Interviewer: The target is a ribbon-helix-helix protein of the CopG domain family, and the binder is a nanobody.

The target sequence is MSTVLHRLSEEMGIEESELVSRGVRAYLRSELGKIEAQLYALCHKHGIKSIYELERAIEKGEVVESDVLDDLMRMDYLESEKTKLKNRLKDVK

The starting nanobody is QVQLVETGGGLVQAGGSLRLSCATSGFISSIAYSGWYRQAPGKERELVASILLSGRTMYADSVKGRFTISRDNAKNTISLEMNSLKPDDTAVYYCNITDVSNFGKSNWGQGTQVTVSS

Where do they meet?

Designer: On a helical target surface, where Leu69, Leu72, Met73 and Tyr77 offer hydrophobic packing among the acidic Glu55, Glu65 and Asp76. Every structure here, like every gain, loss or tie, is a computational estimate rather than a measurement. Numbering runs sequentially along each chain, without an antibody scheme.

Interviewer: Round one mutates the nanobody with A32G+S50G+S54A. Ala32 grazes target Met73, while Ser50 and Ser54 hydrogen-bond to target Glu65 and Asp76, respectively. What happens?

Designer: The score is about level, so the start remains the incumbent, our best design so far. Both serines' hydrogen bonds vanish, but binder Tyr37 gains packing against target Glu65, which may compensate.

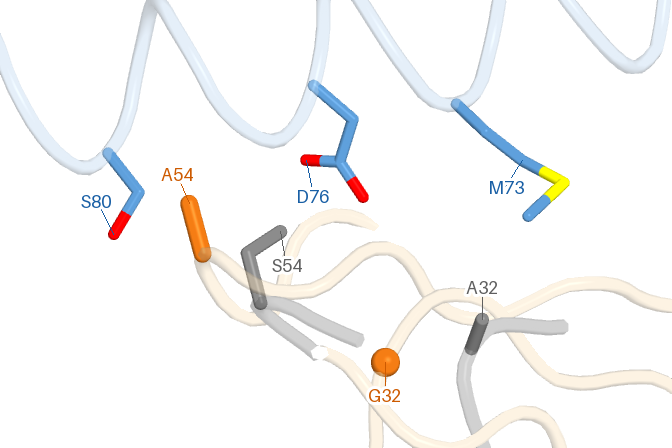
S54A+A32G near target Met73, Asp76 and Ser80, with old side chains gray, new ones orange and target residues blue. Here and below, any dashes link polar atoms that lie close in one sampled model; only those that persist from model to model count as bonds in the text.

Interviewer: What about A32W+V100I? Ala32 in CDR1 has that light touch on target Met73, and Val100 in CDR3 has no lasting contact.

Designer: This is predicted to improve binding and becomes the incumbent. Trp32 lies against target Met73 and Tyr77, while Ile100 finds no steady partner, so the larger ring is the likelier contributor.

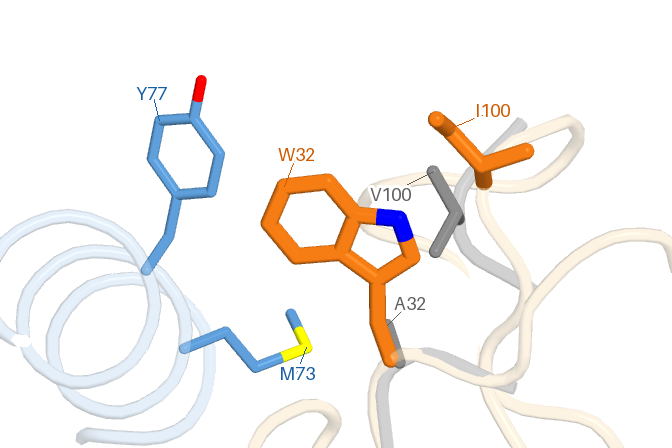
A32W+V100I beside target Met73 and Tyr77.

Interviewer: Next is W32A+L52Y+L53F. Trp32 covers target Met73 and Tyr77. In CDR2, Leu52 rests on target Leu72 and Asp76, and Leu53 brushes that aspartate.

Designer: The variant is superior by the score, and all three mutations carry forward. Tyr52 spans target Leu69, Leu72, Met73 and Asp76 and hydrogen-bonds to Glu65, which binder Tyr33 and Tyr37 stop doing. Phe53 meets target Tyr77 and Ser80, its backbone bonding to Asp76. Together, the new rings apparently outweigh the lost tryptophan packing.

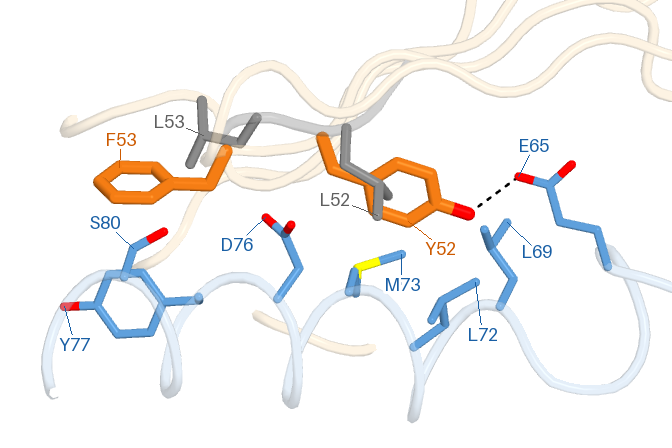
L52Y+L53F with target Glu65, Leu69, Leu72, Met73, Asp76, Tyr77 and Ser80.

Interviewer: And S30P+Y33N+Y52L? Ser30 has no stable partner, Tyr33 sits on target Leu69 and Met73, and Tyr52 links that patch to target Glu65.

Designer: It is far inferior by the score. Pro30 stays unengaged, Asn33 keeps only target Met73, and Leu52 only Leu72 and Asp76. Removing both rings probably leaves the hydrophobic patch poorly covered.

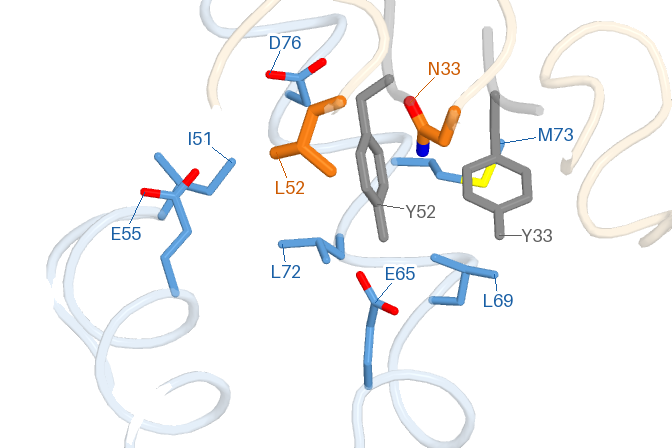
Y52L+Y33N around target Glu65, Leu69, Leu72, Met73 and Asp76.

Interviewer: Round five brings Y33F+M58H+F103D. Tyr33 touches target Leu69 and Met73; Met58 touches target Glu55, Ile58, Glu65 and Leu72; Phe103 touches target Met73, Arg74 and Tyr77.

Designer: Predicted binding is essentially unchanged, and the incumbent stays. Phe33 preserves its packing, His58 keeps just the glutamates, and Asp103 disengages. A new salt bridge from binder Lys105 to target Asp70 may offset the losses.

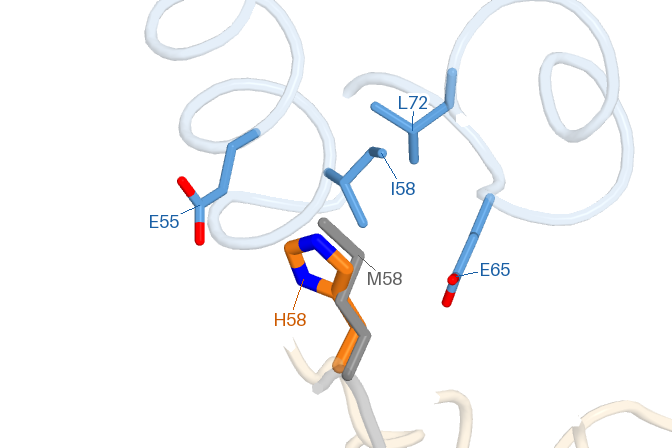
M58H among target Glu55, Ile58, Glu65 and Leu72.

Interviewer: How does Y52W+S54G+R56K fare? Tyr52 bonds to target Glu65, Ser54 to target Asp76, and Arg56 forms salt bridges with target Glu55 and Asp76.

Designer: It is predicted to impair binding severely. No reliable arrangement of the complex emerges, so contacts cannot explain why. Tryptophan may fit poorly where tyrosine sits, but its effect is not isolated.

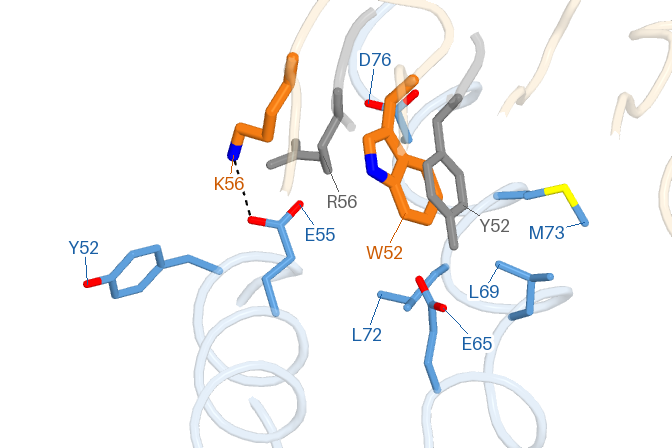
Y52W+R56K with target residues including Glu55, Glu65 and Asp76.

Interviewer: Then comes F53V+F103L+G104F. Phe53 leans on target Tyr77 and Ser80, Phe103 on target Met73, Arg74 and Tyr77, and Gly104 skims target Asp70 and Arg74.

Designer: By the score, this one is inferior. Val53 holds target Asp76 and Tyr77 but loses Ser80, Leu103 has no steady contact, and Phe104 hardly reaches target Arg74. Thinner packing around target Tyr77 is a plausible cause.

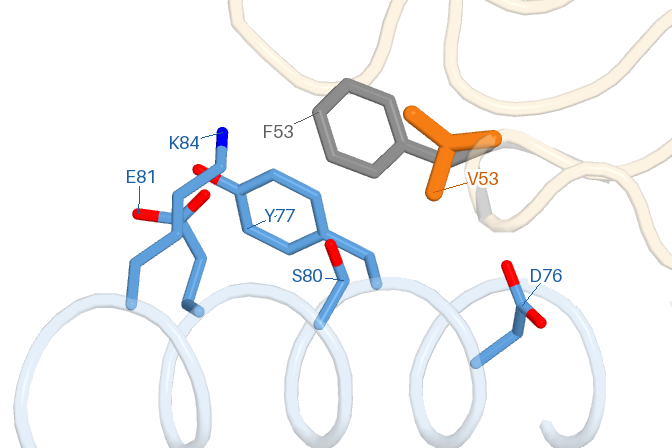
F53V near target Asp76, Tyr77, Ser80, Glu81 and Lys84.

Interviewer: What follows from S50G+Y52F+F103Y? Ser50 and Tyr52 both hydrogen-bond to target Glu65, while Phe103 lies along target Met73, Arg74 and Tyr77.

Designer: Binding is predicted to be greatly impaired. Gly50 and Phe52 lack hydroxyls for those bonds, Phe52 also loses target Leu69, and Tyr103 retains only target Met73. Binder Tyr37 picks up the glutamate, seemingly without making up the difference.

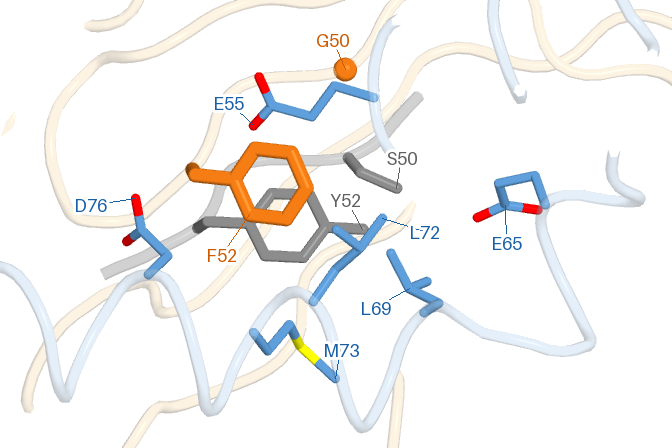
Y52F+S50G facing target Glu65, Leu69, Leu72, Met73 and Asp76.

Interviewer: Round nine is R56T+I100V+G104S. Arg56 pairs with target Glu55 and Asp76, Ile100 now rests on target Tyr77, and Gly104 grazes target Asp70 and Arg74.

Designer: Superior by the score, it becomes the incumbent. Thr56 only brushes the two acids, Val100 keeps target Tyr77, and Ser104 skims target Arg74. The contacts do not explain the gain, though the salt bridges appear dispensable.

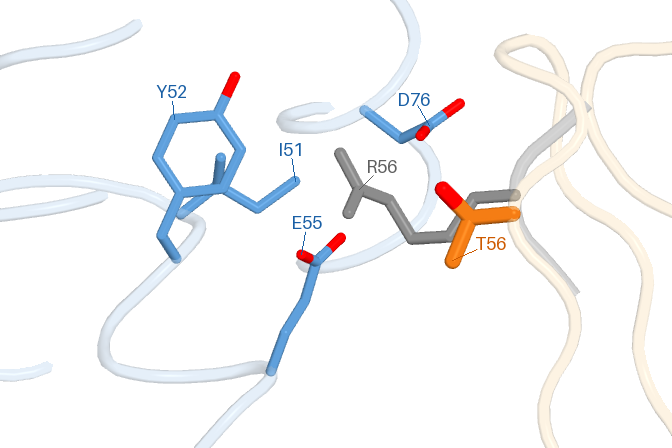
R56T beside the target's Ile51, Tyr52, Glu55 and Asp76.

Interviewer: From there, what does Y33F+Y52R+S104T do? Tyr33 and Tyr52 share target Leu69 and Met73, Tyr52 also bonds to target Glu65, and Ser104 grazes target Arg74.

Designer: The result is far inferior by the score. Phe33 and Thr104 keep their predecessors' contacts. Arg52 forms salt bridges with target Glu55 and Asp76 but leaves Glu65, Leu69 and Met73. Charge pairing seems a poor substitute for tyrosine's fit.

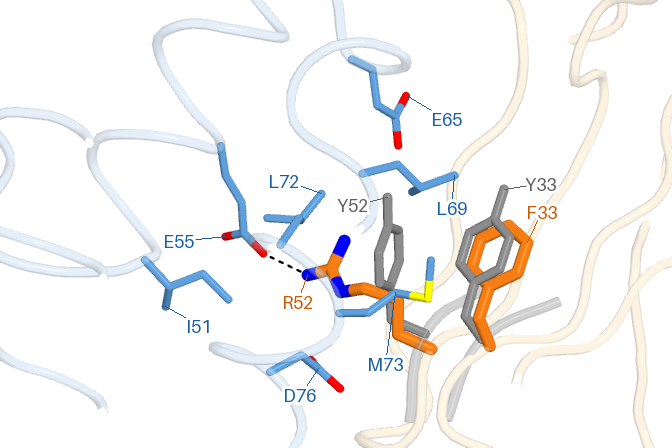
Y52R+Y33F amid target Glu55, Glu65, Leu69, Met73 and Asp76.

Interviewer: Consider Y52L+F53L+V100I. Tyr52 joins target Glu65 to the hydrophobic patch, Phe53 meets target Tyr77 and Ser80, and Val100 also touches that tyrosine.

Designer: These are predicted to impair binding sharply. Leu52 loses target Glu65, Leu69 and Met73, and Leu53 keeps only its backbone bond to target Asp76. Ile100 holds its contact and appears in earlier incumbents, so suspicion falls on the leucines.

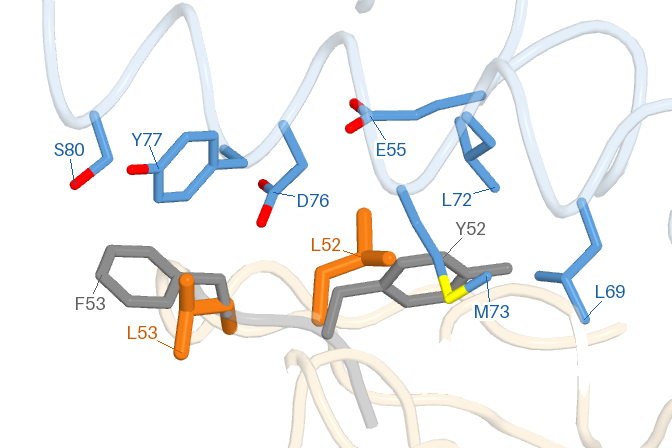
Y52L+F53L along target Leu69, Leu72, Met73, Asp76, Tyr77 and Ser80.

Interviewer: And Y33P+Y52R+V100T? The two tyrosines cover target Leu69 and Met73, with Tyr52 bonded to target Glu65, and Val100 contacts target Tyr77.

Designer: That combination is greatly inferior by the score and yields no trustworthy pose. Losing both rings could be responsible, as could proline's constraint on the backbone.

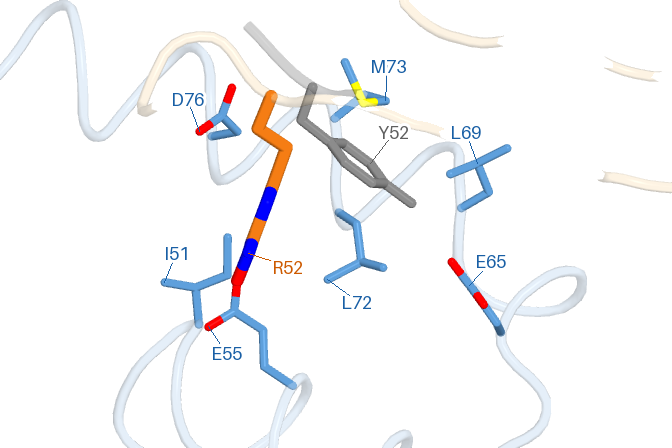
Y52R with target residues including Glu55, Glu65 and Asp76.

Interviewer: Round thirteen tries Y33N+Y52F+T98L. All three original residues touch target Met73, and Tyr52 offers its hydroxyl to target Glu65.

Designer: A large impairment of binding is predicted. The placement is too uncertain to read contacts from, so disrupted packing around target Met73 is only a guess.

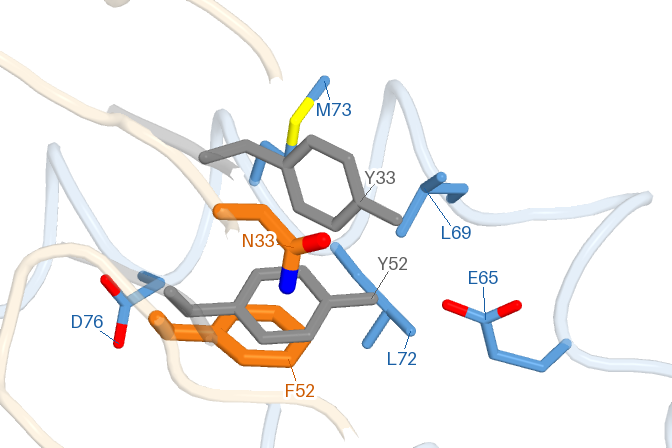
Y52F+Y33N near target Glu65, Leu69, Leu72, Met73 and Asp76.

Interviewer: What about Y52P+F53L+S54G? These CDR2 neighbours all engage target Asp76, Tyr52 through packing and the others through hydrogen bonds.

Designer: By the score it is far inferior, with no dependable pose. Proline restricts a backbone and glycine loosens it, so the loop may change shape as well as losing its rings.

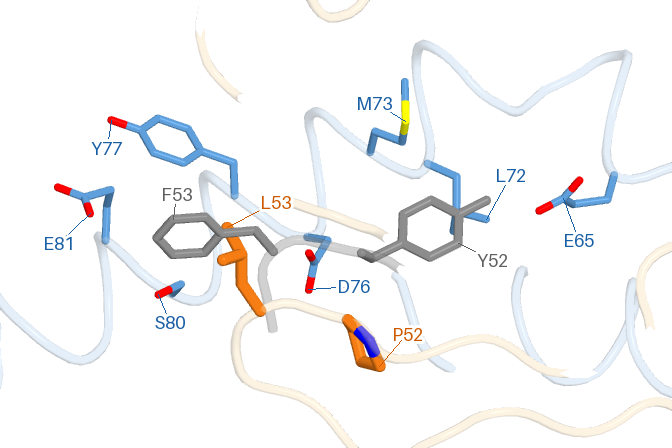
F53L+Y52P around target Glu65, Met73, Asp76, Tyr77 and Ser80.

Interviewer: Next is Y52F+F103S. Tyr52 has its bond to target Glu65 and its hydrophobic contacts, and Phe103 covers target Met73, Arg74 and Tyr77.

Designer: The pair is predicted to impair binding. The nanobody shifts, leaving Phe52 against target Glu55, Leu72 and Asp76, and Ser103 scarcely engaged. Binder Ser50 and Phe53 lose their hydrogen bonds. Since round five tolerates losing Phe103, the missing tyrosine hydroxyl is the likelier cause, though it is not tested alone.

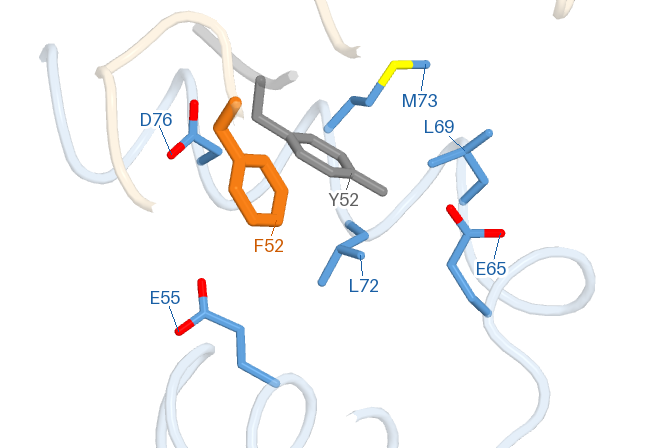
Y52F among target Glu55, Glu65, Leu69, Leu72, Met73 and Asp76.

Interviewer: How about Y52K+T56E+V100I? Tyr52 reaches target Glu65 across the hydrophobic patch, Thr56 brushes target Glu55 and Asp76, and Val100 meets target Tyr77.

Designer: It is inferior by a wide margin on the score. The pose moves, with Lys52 pairing with target Glu55 and abandoning the patch. Ile100 keeps its contact, while Glu56 finds none. Lysine may draw the loop out of place, and the target's acids may repel the glutamate.

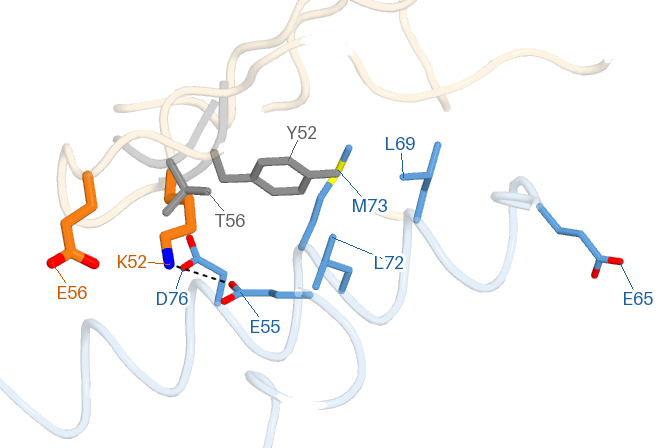
Y52K+T56E with target Glu55, Glu65, Leu72 and Asp76.

Interviewer: Round seventeen is Y33F+F53Y+F103L. Tyr33 rests on target Leu69 and Met73, Phe53 on target Tyr77 and Ser80, and Phe103 on target Met73, Arg74 and Tyr77.

Designer: It roughly ties, so the incumbent holds. Phe33 and Tyr53 preserve the packing, and Tyr53 adds hydrogen bonds to target Glu81 and Lys84, while Leu103 keeps only target Arg74. Gains and losses may cancel, or each may matter little.

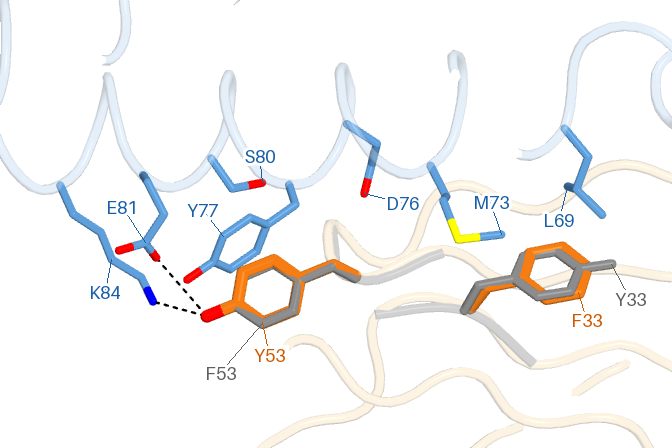
F53Y+Y33F beside target Leu69, Met73, Tyr77, Ser80, Glu81 and Lys84.

Interviewer: What happens with Y33R+S54N+T98S? Tyr33 touches target Leu69 and Met73, Thr98 shares that methionine, and Ser54 hydrogen-bonds to target Asp76.

Designer: They are predicted to impair binding heavily, and no convincing pose results. A charged arginine may suit the hydrophobic patch badly, but the mutations cannot be separated.

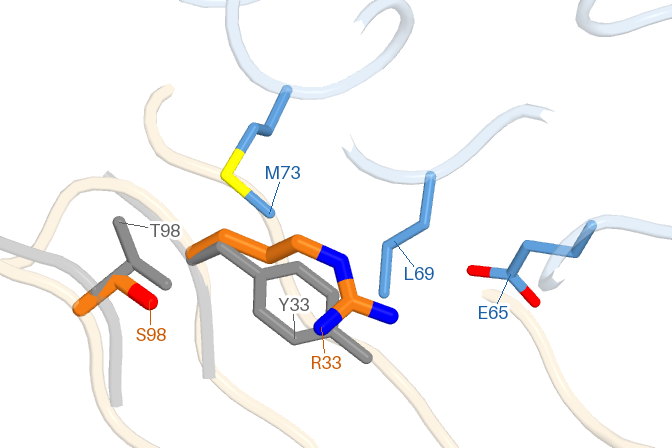
Y33R+T98S overlaid on the incumbent's pose, with target Glu65, Leu69 and Met73.

Interviewer: And Y33N+Y52F+V100R? Both tyrosines lie on target Leu69 and Met73, Tyr52 bonds to target Glu65, and Val100 leans on target Tyr77.

Designer: This is far inferior by the score, with no reliable contacts to inspect. It shares Y33N+Y52F with round thirteen, which suggests that pair is damaging without clearing Arg100.

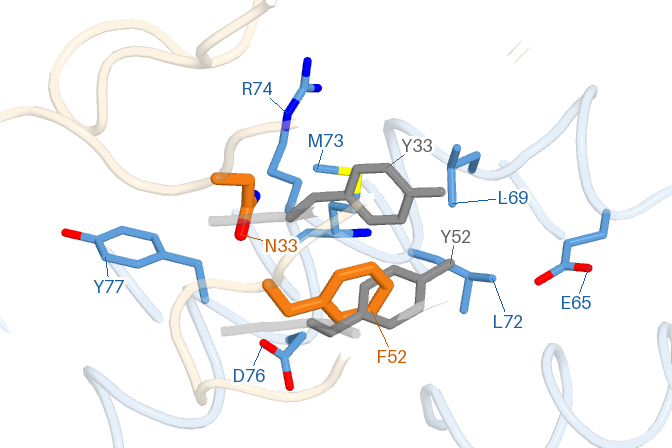
Y52F+Y33N facing target Glu65, Leu69, Met73, Asp76 and Tyr77.

Interviewer: Which design is best overall?

Designer: The incumbent from round nine, which differs from the start by L52Y+L53F+R56T+G104S. It is far superior to the start by the score, and its interface is predicted with confidence.

Its sequence is QVQLVETGGGLVQAGGSLRLSCATSGFISSIAYSGWYRQAPGKERELVASIYFSGTTMYADSVKGRFTISRDNAKNTISLEMNSLKPDDTAVYYCNITDVSNFSKSNWGQGTQVTVSS

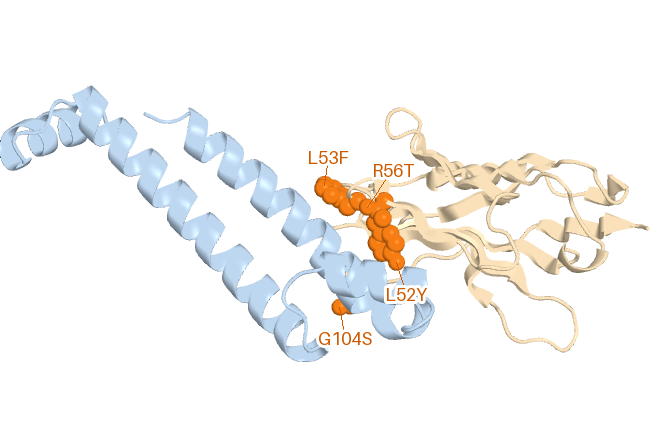
The whole final complex, with the target pale blue, the binder pale orange and side chains that differ from the start as orange spheres.

Interviewer: So what does this target want from a binder?

Designer: The predictions favor an interface centred on CDR2. Binder Tyr52 lays a ring over target Leu69, Leu72 and Met73 while its hydroxyl reaches Glu65. Every variant replacing it is inferior, even with phenylalanine, although each carries other mutations too. Beside it, the favored design has an aromatic residue at 53 against target Tyr77 and Ser80, and small hydroxyl side chains at 50 and 54 for target Glu65 and Asp76, though the starting design tolerates losing those serines.

Binder position 33 appears to want a ring, either tyrosine or phenylalanine. Binder Leu47, Met58, Thr98, Val100 and Phe103 supply the surrounding packing, with some latitude at 58 and 103. The predictions argue against stripping the rings from 33, 52 and 53, and against putting a positive charge at 52 just because the site is acidic. Here they favor aromatic packing with well-placed hydrogen bonds over added salt bridges.